Engineer: A phenylalanine, flanked by a second one and by lysines, marks this site on 7,8-dihydroneopterin aldolase from Francisellaceae. The binder is a 75-residue minibinder.

Target: MQQSLFLKGLEIYVNLGCSEEEKAQRQMVKIDLELAFDESFTANDTDDLQQTICYYTLRNDIQKFCDNTSCNLIEYLAKQIYQFICAKHPTITTKYLKLIKSPPVSQIESAAFIIRN

Starting binder: SHQERYSRLILRVTQGLMRQGIDAFENGRVQEALSIFNIILVATQMFLEEQPDNKDFQEMLKKVKAQIKKAEAAQ

In silico complex, binder last:
């Protein structure tokens, strides 16, 4: 049985963009995540917090990573965040990551990059 | 213990990333190497905030900082 936790709309502030003005002003991006758990370590069998992830901790870890990272492109940032989650939280698998930002053009409501595992 | 097992998993993943970063650097992909080393650096620093006396992660921190310095000099 495959089991996952879906987190929608994590708000993360990032330094993203090419100009010095864009890099000097943090942007809010939204992240959607699907997190799969190892079958041998699921918390839903025991109501045990040690066998799942605190999503406040995950959000704060992602924010701290982004505080130490500067990127021009959402594609690159999404890949960096994906790999960081894998390194810091090795007991979970990120099945889906969507990074969403508002582009600088008025004709497009949002731009997103999607990683599927 | 659970904490020791979790620590070993993180260490194993960061060691694998280190090998990937060094391989990228040796094949001339310097920006790829630096991005991998930054992930290792930040994850290691976060771990050491929780367990400052962990010698394996202290060693990883020293190693990844040296790799970053080497890769930056090659740019």
């Amino acid at each position: 049985m495959q089991q996952s936790l879906f987190l929608k709309g994590l708000e993360i502030y990032v330094n993203l963009g090419c100009s010095e003005e864009e890099k000097a002003q943090r942007q809010m991006v939204k992240i959607d995540l699907e997190l799969a758990f190892d079958e041998s370590f699921t918390a839903n069998d025991t109501d045990d917090l040690q066998q799942t992830i605190c999503y406040y901790t995950l959000r704060n870890d992602i924010q701290k990573f982004c505080d130490n990272t500067s990127c021009n492109l959402i594609e690159y940032l999404a890949k960096q965040i994906y790999q960081f989650i894998c390194a810091k939280h090795p007991t979970i698998t990120t099945k889906y990551l969507k990074l969403i930002k508002s582009p600088p053009v008025s004709q497009i409501e949002s731009a997103a990059f999607i990683i599927r595992n | 213990s659970h904490q020791e097992r979790y620590s070993r998993l993180i260490l194993r993943v960061t060691q694998g990333l280190m090998r990937q970063g060094i391989d990228a650097f040796e094949n001339g992909r310097v920006q790829e190497a630096l991005s991998i080393f930054n992930i290792i650096l930040v994850a290691t620093q976060m771990f050491l905030e929780e367990q400052p006396d962990n010698k394996d992660f202290q060693e990883m921190l020293k190693k990844v900082k040296a790799q970053i310095k080497k890769a930056e000099a090659a740019q």

Analyst: Every structure and outcome here is a prediction, with no binding measurements behind it. Each step is compared with the parent, the best design so far.

Engineer: What about isoleucine in place of binder Tyr6 and glutamate in place of Leu17? Tyr6 hydrogen-bonds to the target's Lys88 backbone and rests on Pro90 and Thr91; Leu17 grazes target Ala87.

Analyst: The pair scores above the start and becomes the parent. Ile6 only brushes Pro90 and Thr91, and Glu17 skims target Gln83 and Ala87, so the contacts don't explain the gain.

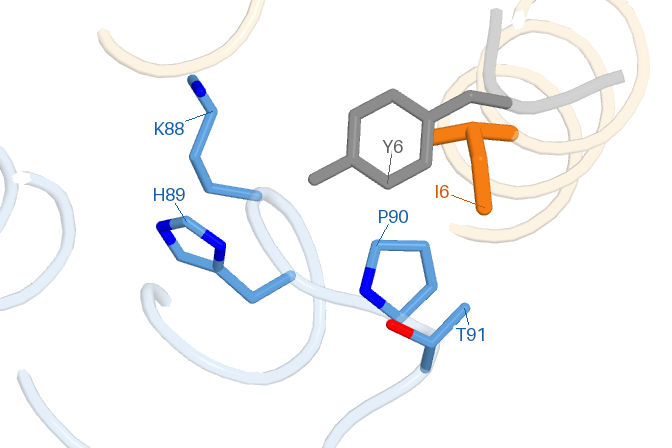
Isoleucine (orange) in place of Tyr6 (gray), with target Lys88, His89, Pro90 and Thr91 in blue. Each close-up shows one of several predicted models, with close polar atoms joined by dashes; the description keeps to bonds found in a majority of the models.

Engineer: And lysine in place of Arg5, with arginine in place of Glu49? Arg5 grazes target Ser40, while Glu49 forms a salt bridge with target Lys64.

Analyst: Computed binding goes down sharply, with no reliable placement of the binder. Arginine probably repels Lys64, though the replacements aren't separated.

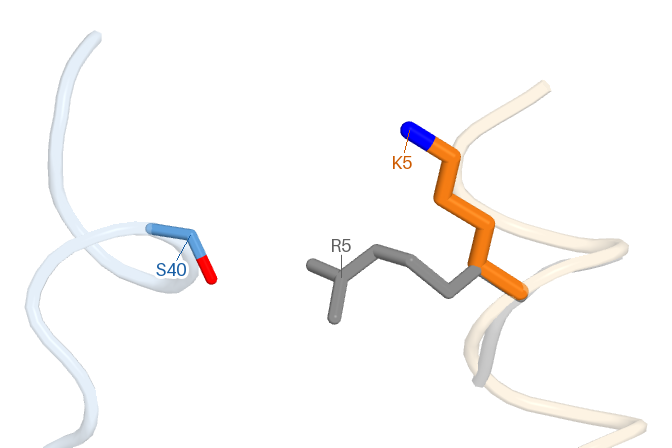
Lysine in place of Arg5, overlaid on the parent's pose near target Ser40.

Engineer: Aspartate in place of Gln20, which lightly touches target Gln83?

Analyst: That is predicted to be harmless, and the parent stays. Asp20 makes no lasting contact, suggesting the original touch matters little.

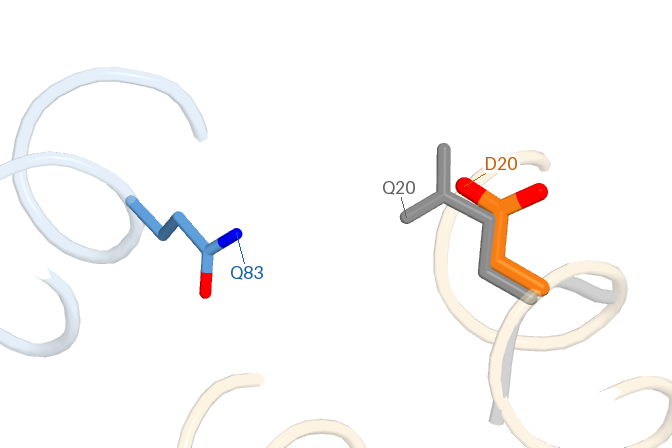
Aspartate in place of Gln20, with target Gln83.

Engineer: Binder Val42 sits against target Phe65 and Asn68. What does phenylalanine in its place do?

Analyst: It scores far below the parent. The ring also reaches target Lys64 and Phe84, and binder Ser35 gains a hydrogen bond to target Gln80. But binder Val13 leaves Ala87, and Asn38 loses its hydrogen bond to target Thr69. The bulk may shift the whole binder.

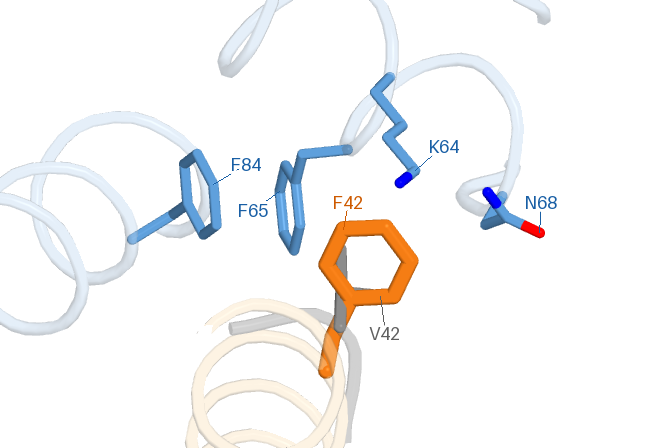
Phenylalanine in place of Val42, with target Lys64, Phe65, Asn68 and Phe84.

Engineer: How about glutamine in place of Glu49, the partner of target Lys64?

Analyst: It is computed to be strongly unfavorable. Gln49 hardly touches the lysine. Glutamine is about the same size but neutral, which points to the lost charge.

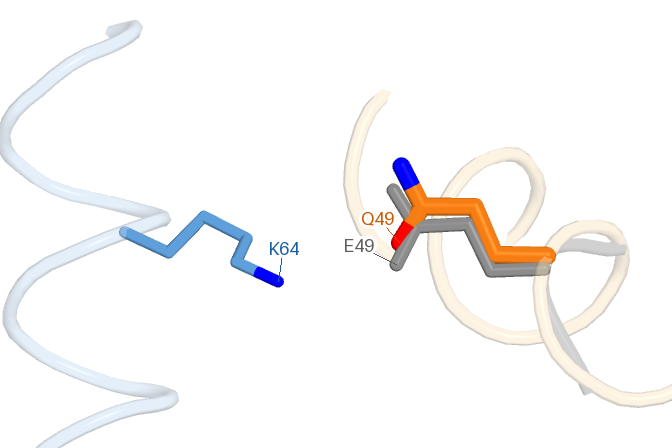
Glutamine in place of Glu49, with target Lys64.

Engineer: Take tyrosine in place of Ile6 and leucine in place of Ile39. Ile6 brushes target Pro90 and Thr91; Ile39 nestles among target Phe65, Gln80, Gln83 and Phe84.

Analyst: Computed binding goes down a long way. Tyr6 lies against Pro90 and Thr91 again, but Leu39 keeps only Phe65 and Gln83. Binder Asn38 loses its bond to Thr69, and binder Glu50 nears the like-charged target Asp61. Leucine's branching may fit poorly, though either replacement could contribute.

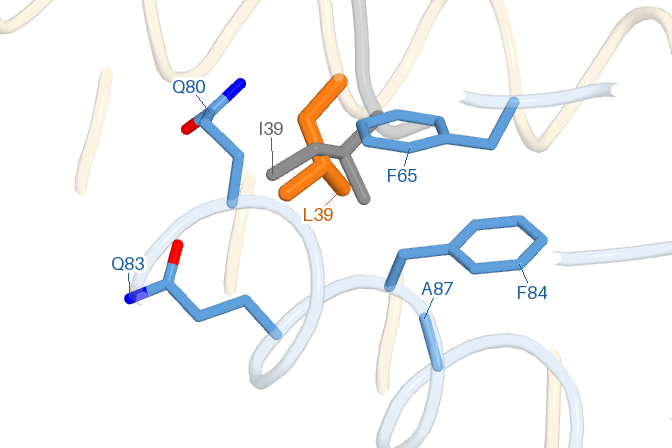
Leucine in place of Ile39, with target Phe65, Gln80, Gln83 and Phe84.

Engineer: What of lysine in place of Ile10 and tyrosine in place of Met46? Ile10 contacts target Pro90, and Met46 lies among target Asp61, Lys64, Phe84 and Lys88.

Analyst: Together they are predicted to be very harmful, leaving the binder's position uncertain. A rigid ring may not fit where flexible methionine does, or the new lysine may repel Lys88.

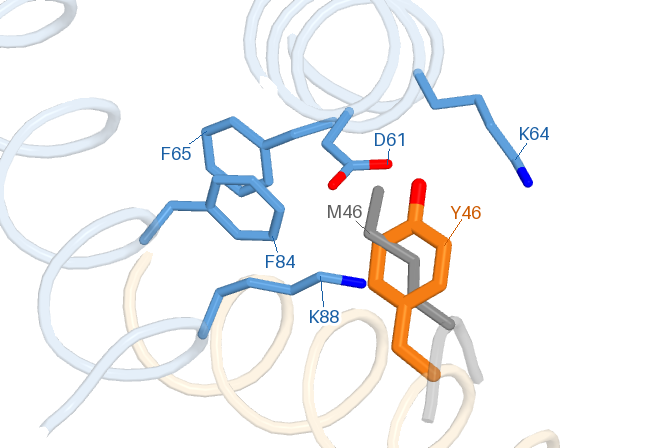
Tyrosine in place of Met46, with target Asp61, Lys64, Phe84 and Lys88.

Engineer: Alanine in place of Val13, which rests on target Ala87?

Analyst: It scores below the parent. Ala13 still meets Ala87, but presumably buries less nonpolar surface.

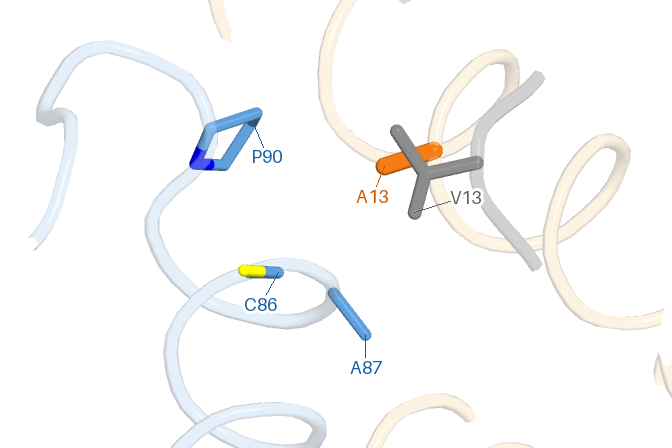
Alanine in place of Val13, with target Cys86, Ala87 and Pro90.

Engineer: And glutamate in place of Met46, which touches target Asp61, Phe84 and both lysines?

Analyst: That is computed to be highly unfavorable, and no dependable arrangement emerges. Despite the lysines, burying a negative charge beside Phe84 and Asp61 is probably costly.

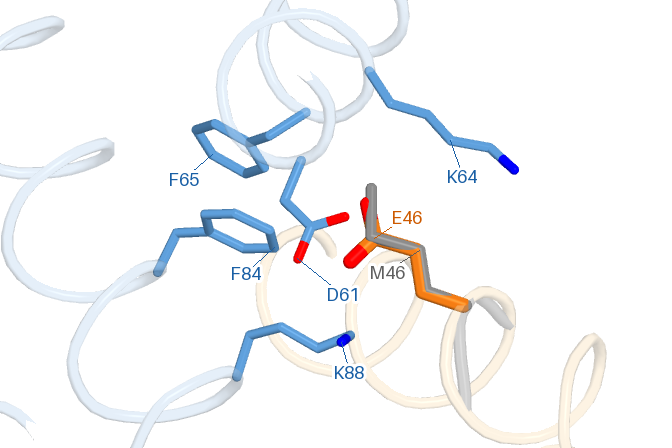
Glutamate in place of Met46, overlaid on the parent's pose with target Asp61, Lys64, Phe84 and Lys88.

Engineer: Consider alanine in place of Glu17 and arginine in place of Val42. Glu17 skims target Gln83 and Ala87; Val42 meets target Phe65 and Asn68.

Analyst: The variant scores far below the parent and has no convincing docked position. Long, charged arginine is the likelier cause, since phenylalanine also seems too large there, but its effect isn't isolated.

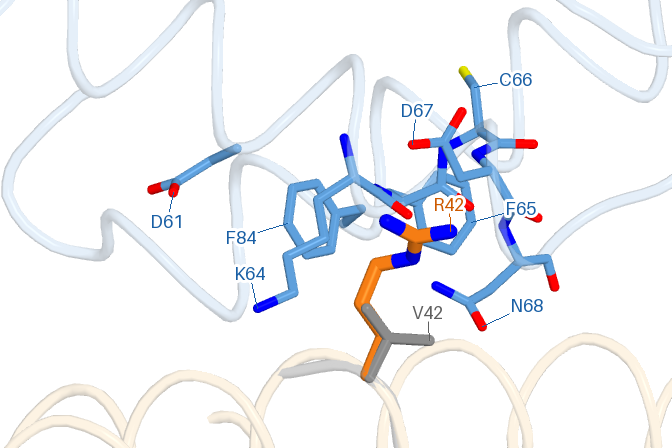
Arginine in place of Val42, overlaid on the parent's pose with target Lys64, Phe65, Asn68 and Phe84.

Engineer: What happens with serine in place of Glu49, at the salt bridge to target Lys64?

Analyst: Computed binding goes down. Ser49 holds no stable contact, again consistent with a need for the charge. The contacts don't show why serine costs less than glutamine.

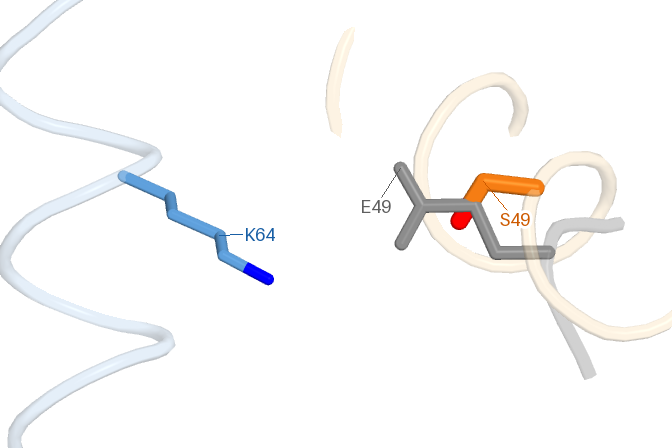
Serine in place of Glu49, with target Lys64.

Engineer: Valine in place of Ile36, plus asparagine in place of Ile39? Ile36 grazes target Gln83, and Ile39 occupies the patch around target Phe65 and Phe84.

Analyst: The pair is predicted to be severely harmful, with no trustworthy binding geometry. A polar amide against those rings plausibly loses hydrophobic packing, although Val36 may share the cost.

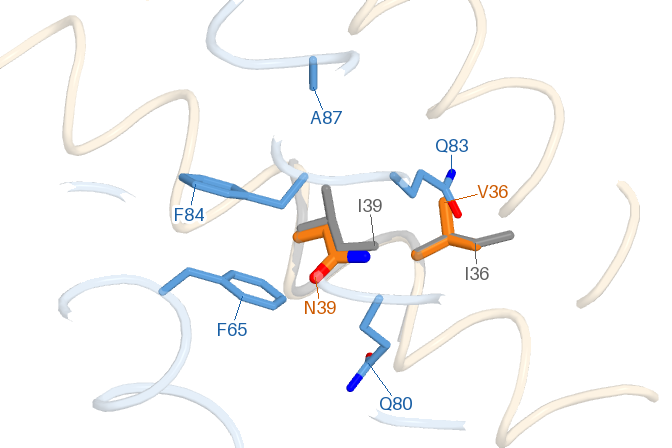
Asparagine in place of Ile39 and valine in place of Ile36, overlaid on the parent's pose with target Phe65, Gln80, Gln83 and Phe84.

Engineer: How about alanine in place of Leu9, which leans on target Pro90, and leucine in place of Glu49, which pairs with target Lys64?

Analyst: Computed binding goes down steeply, and the binder's placement is unclear. Removing the salt bridge and trimming a nonpolar contact may both matter.

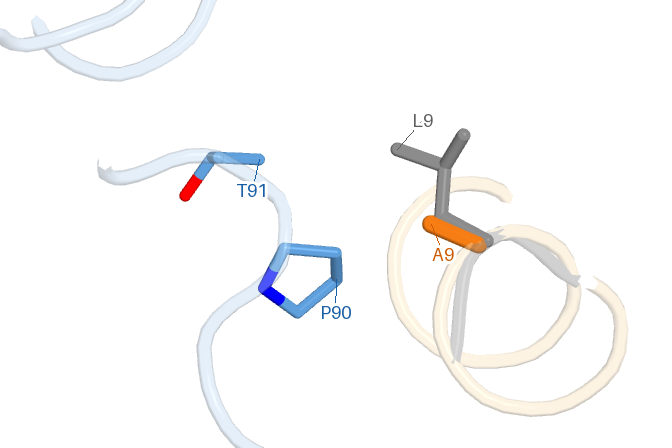
Alanine in place of Leu9, overlaid on the parent's pose with target Pro90 and Thr91.

Engineer: And leucine in place of Glu17, which skims target Gln83 and Ala87?

Analyst: It is predicted to be helpful and is carried forward. Leu17 makes the same light contacts, so a nonpolar side chain may simply suit this edge. The new parent differs from the start only by Ile6, which credits the first step's gain to that replacement.

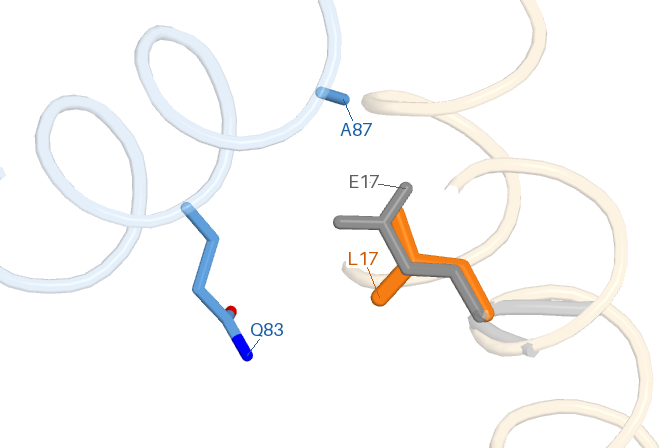
Leucine in place of Glu17, with target Gln83 and Ala87.

Engineer: Take phenylalanine in place of Ser35 and glutamine in place of Phe47. Ser35 touches and hydrogen-bonds to target Tyr76; Phe47 brushes target Lys88.

Analyst: That scores about level with the parent, which stays. Phe35 spreads over target Tyr76, Lys79, Gln80 and Gln83, while Lys88 gains a hydrogen bond from Gln47 and contact with binder Ile10. However, binder Ile39 loses Gln80 and Phe84, and Asn38 loses a bond to the target's Asn68 backbone. Gains and losses may cancel.

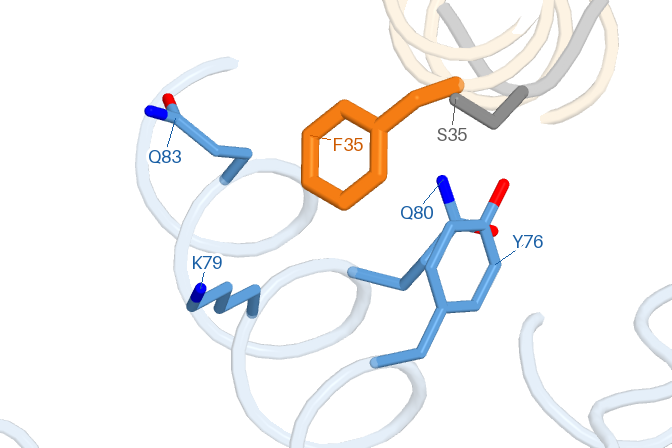
Phenylalanine in place of Ser35, with target Tyr76, Lys79, Gln80 and Gln83.

Engineer: What about glutamine in place of Ile10 and valine in place of Ile39? Ile10 rests on target Pro90, and Ile39 on target Phe65, Gln80, Gln83 and Phe84.

Analyst: Computed binding goes up, making this the parent. Both keep those contacts, and Gln10 adds a hydrogen bond to the target's Lys88 backbone. Binder Val13 gains target Cys86, while Ser35 and Asn38 trade target Tyr76 and Asn68 for Gln80. The new bond may help, as may valine's smaller, isoleucine-like shape; neither is isolated.

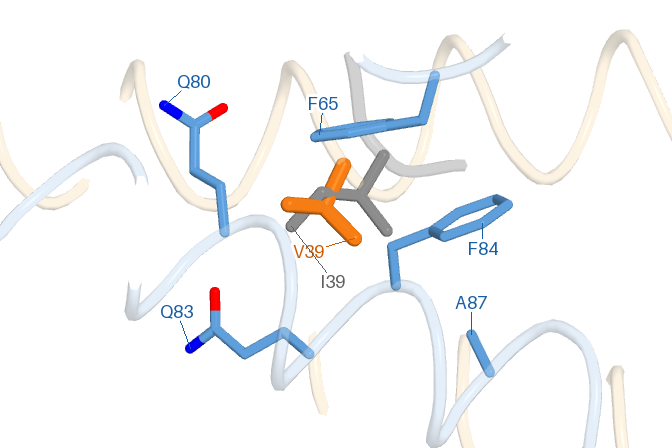
Valine in place of Ile39, with target Phe65, Gln80, Gln83 and Phe84.

Engineer: Glycine in place of Ser35, with aspartate in place of Glu50? Ser35 contacts target Gln80, and Glu50 forms a salt bridge with target Lys88.

Analyst: Computed binding is essentially unchanged, so neither is kept. Asp50 has no persistent contact, but the backbones of binder Gly35 and Gln31 hydrogen-bond to target Tyr76, perhaps compensating.

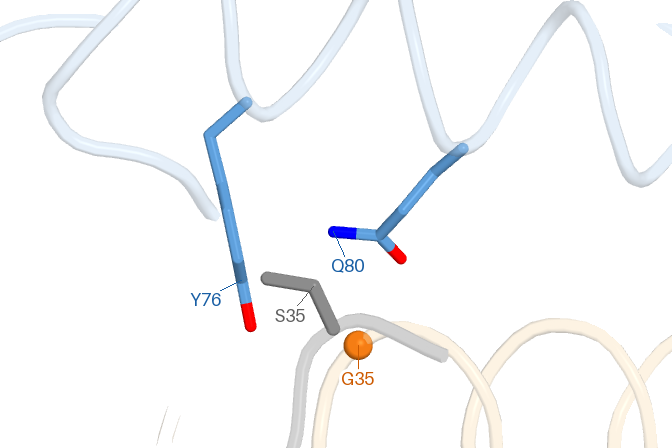
Glycine in place of Ser35, with target Tyr76 and Gln80.

Engineer: Which design comes out best overall?

Analyst: The one carrying Ile6, Gln10 and Val39. It scores far above the start, and its interface is predicted with confidence.

Its sequence: SHQERISRLQLRVTQGLMRQGIDAFENGRVQEALSIFNVILVATQMFLEEQPDNKDFQEMLKKVKAQIKKAEAAQ

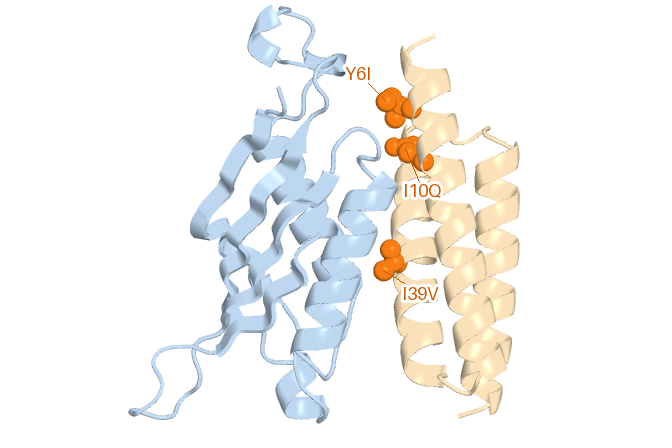
The final complex, with the target pale blue, the binder pale orange and side chains that differ from the start as orange spheres.

Engineer: So what does this target want from a binder?

Analyst: The predictions favor a closely fitted nonpolar center on the binder's second helix, facing target Phe65 and Phe84: valine or isoleucine at 39, compact valine at 42 and flexible methionine at 46. Beside it, they favor glutamate at 49 to pair with target Lys64. On the first helix, they prefer valine to alanine at 13, isoleucine to tyrosine at 6 and leucine to glutamate at 17, with Leu9 and Gln10 covering target Pro90. Binder positions 20, 35, 47 and 50 look more tolerant.

They argue against a large ring at 42, a negative charge at 46 and losing the charge at 49. From paired replacements only, they also disfavor leucine or asparagine at 39, arginine at 42 and tyrosine at 46.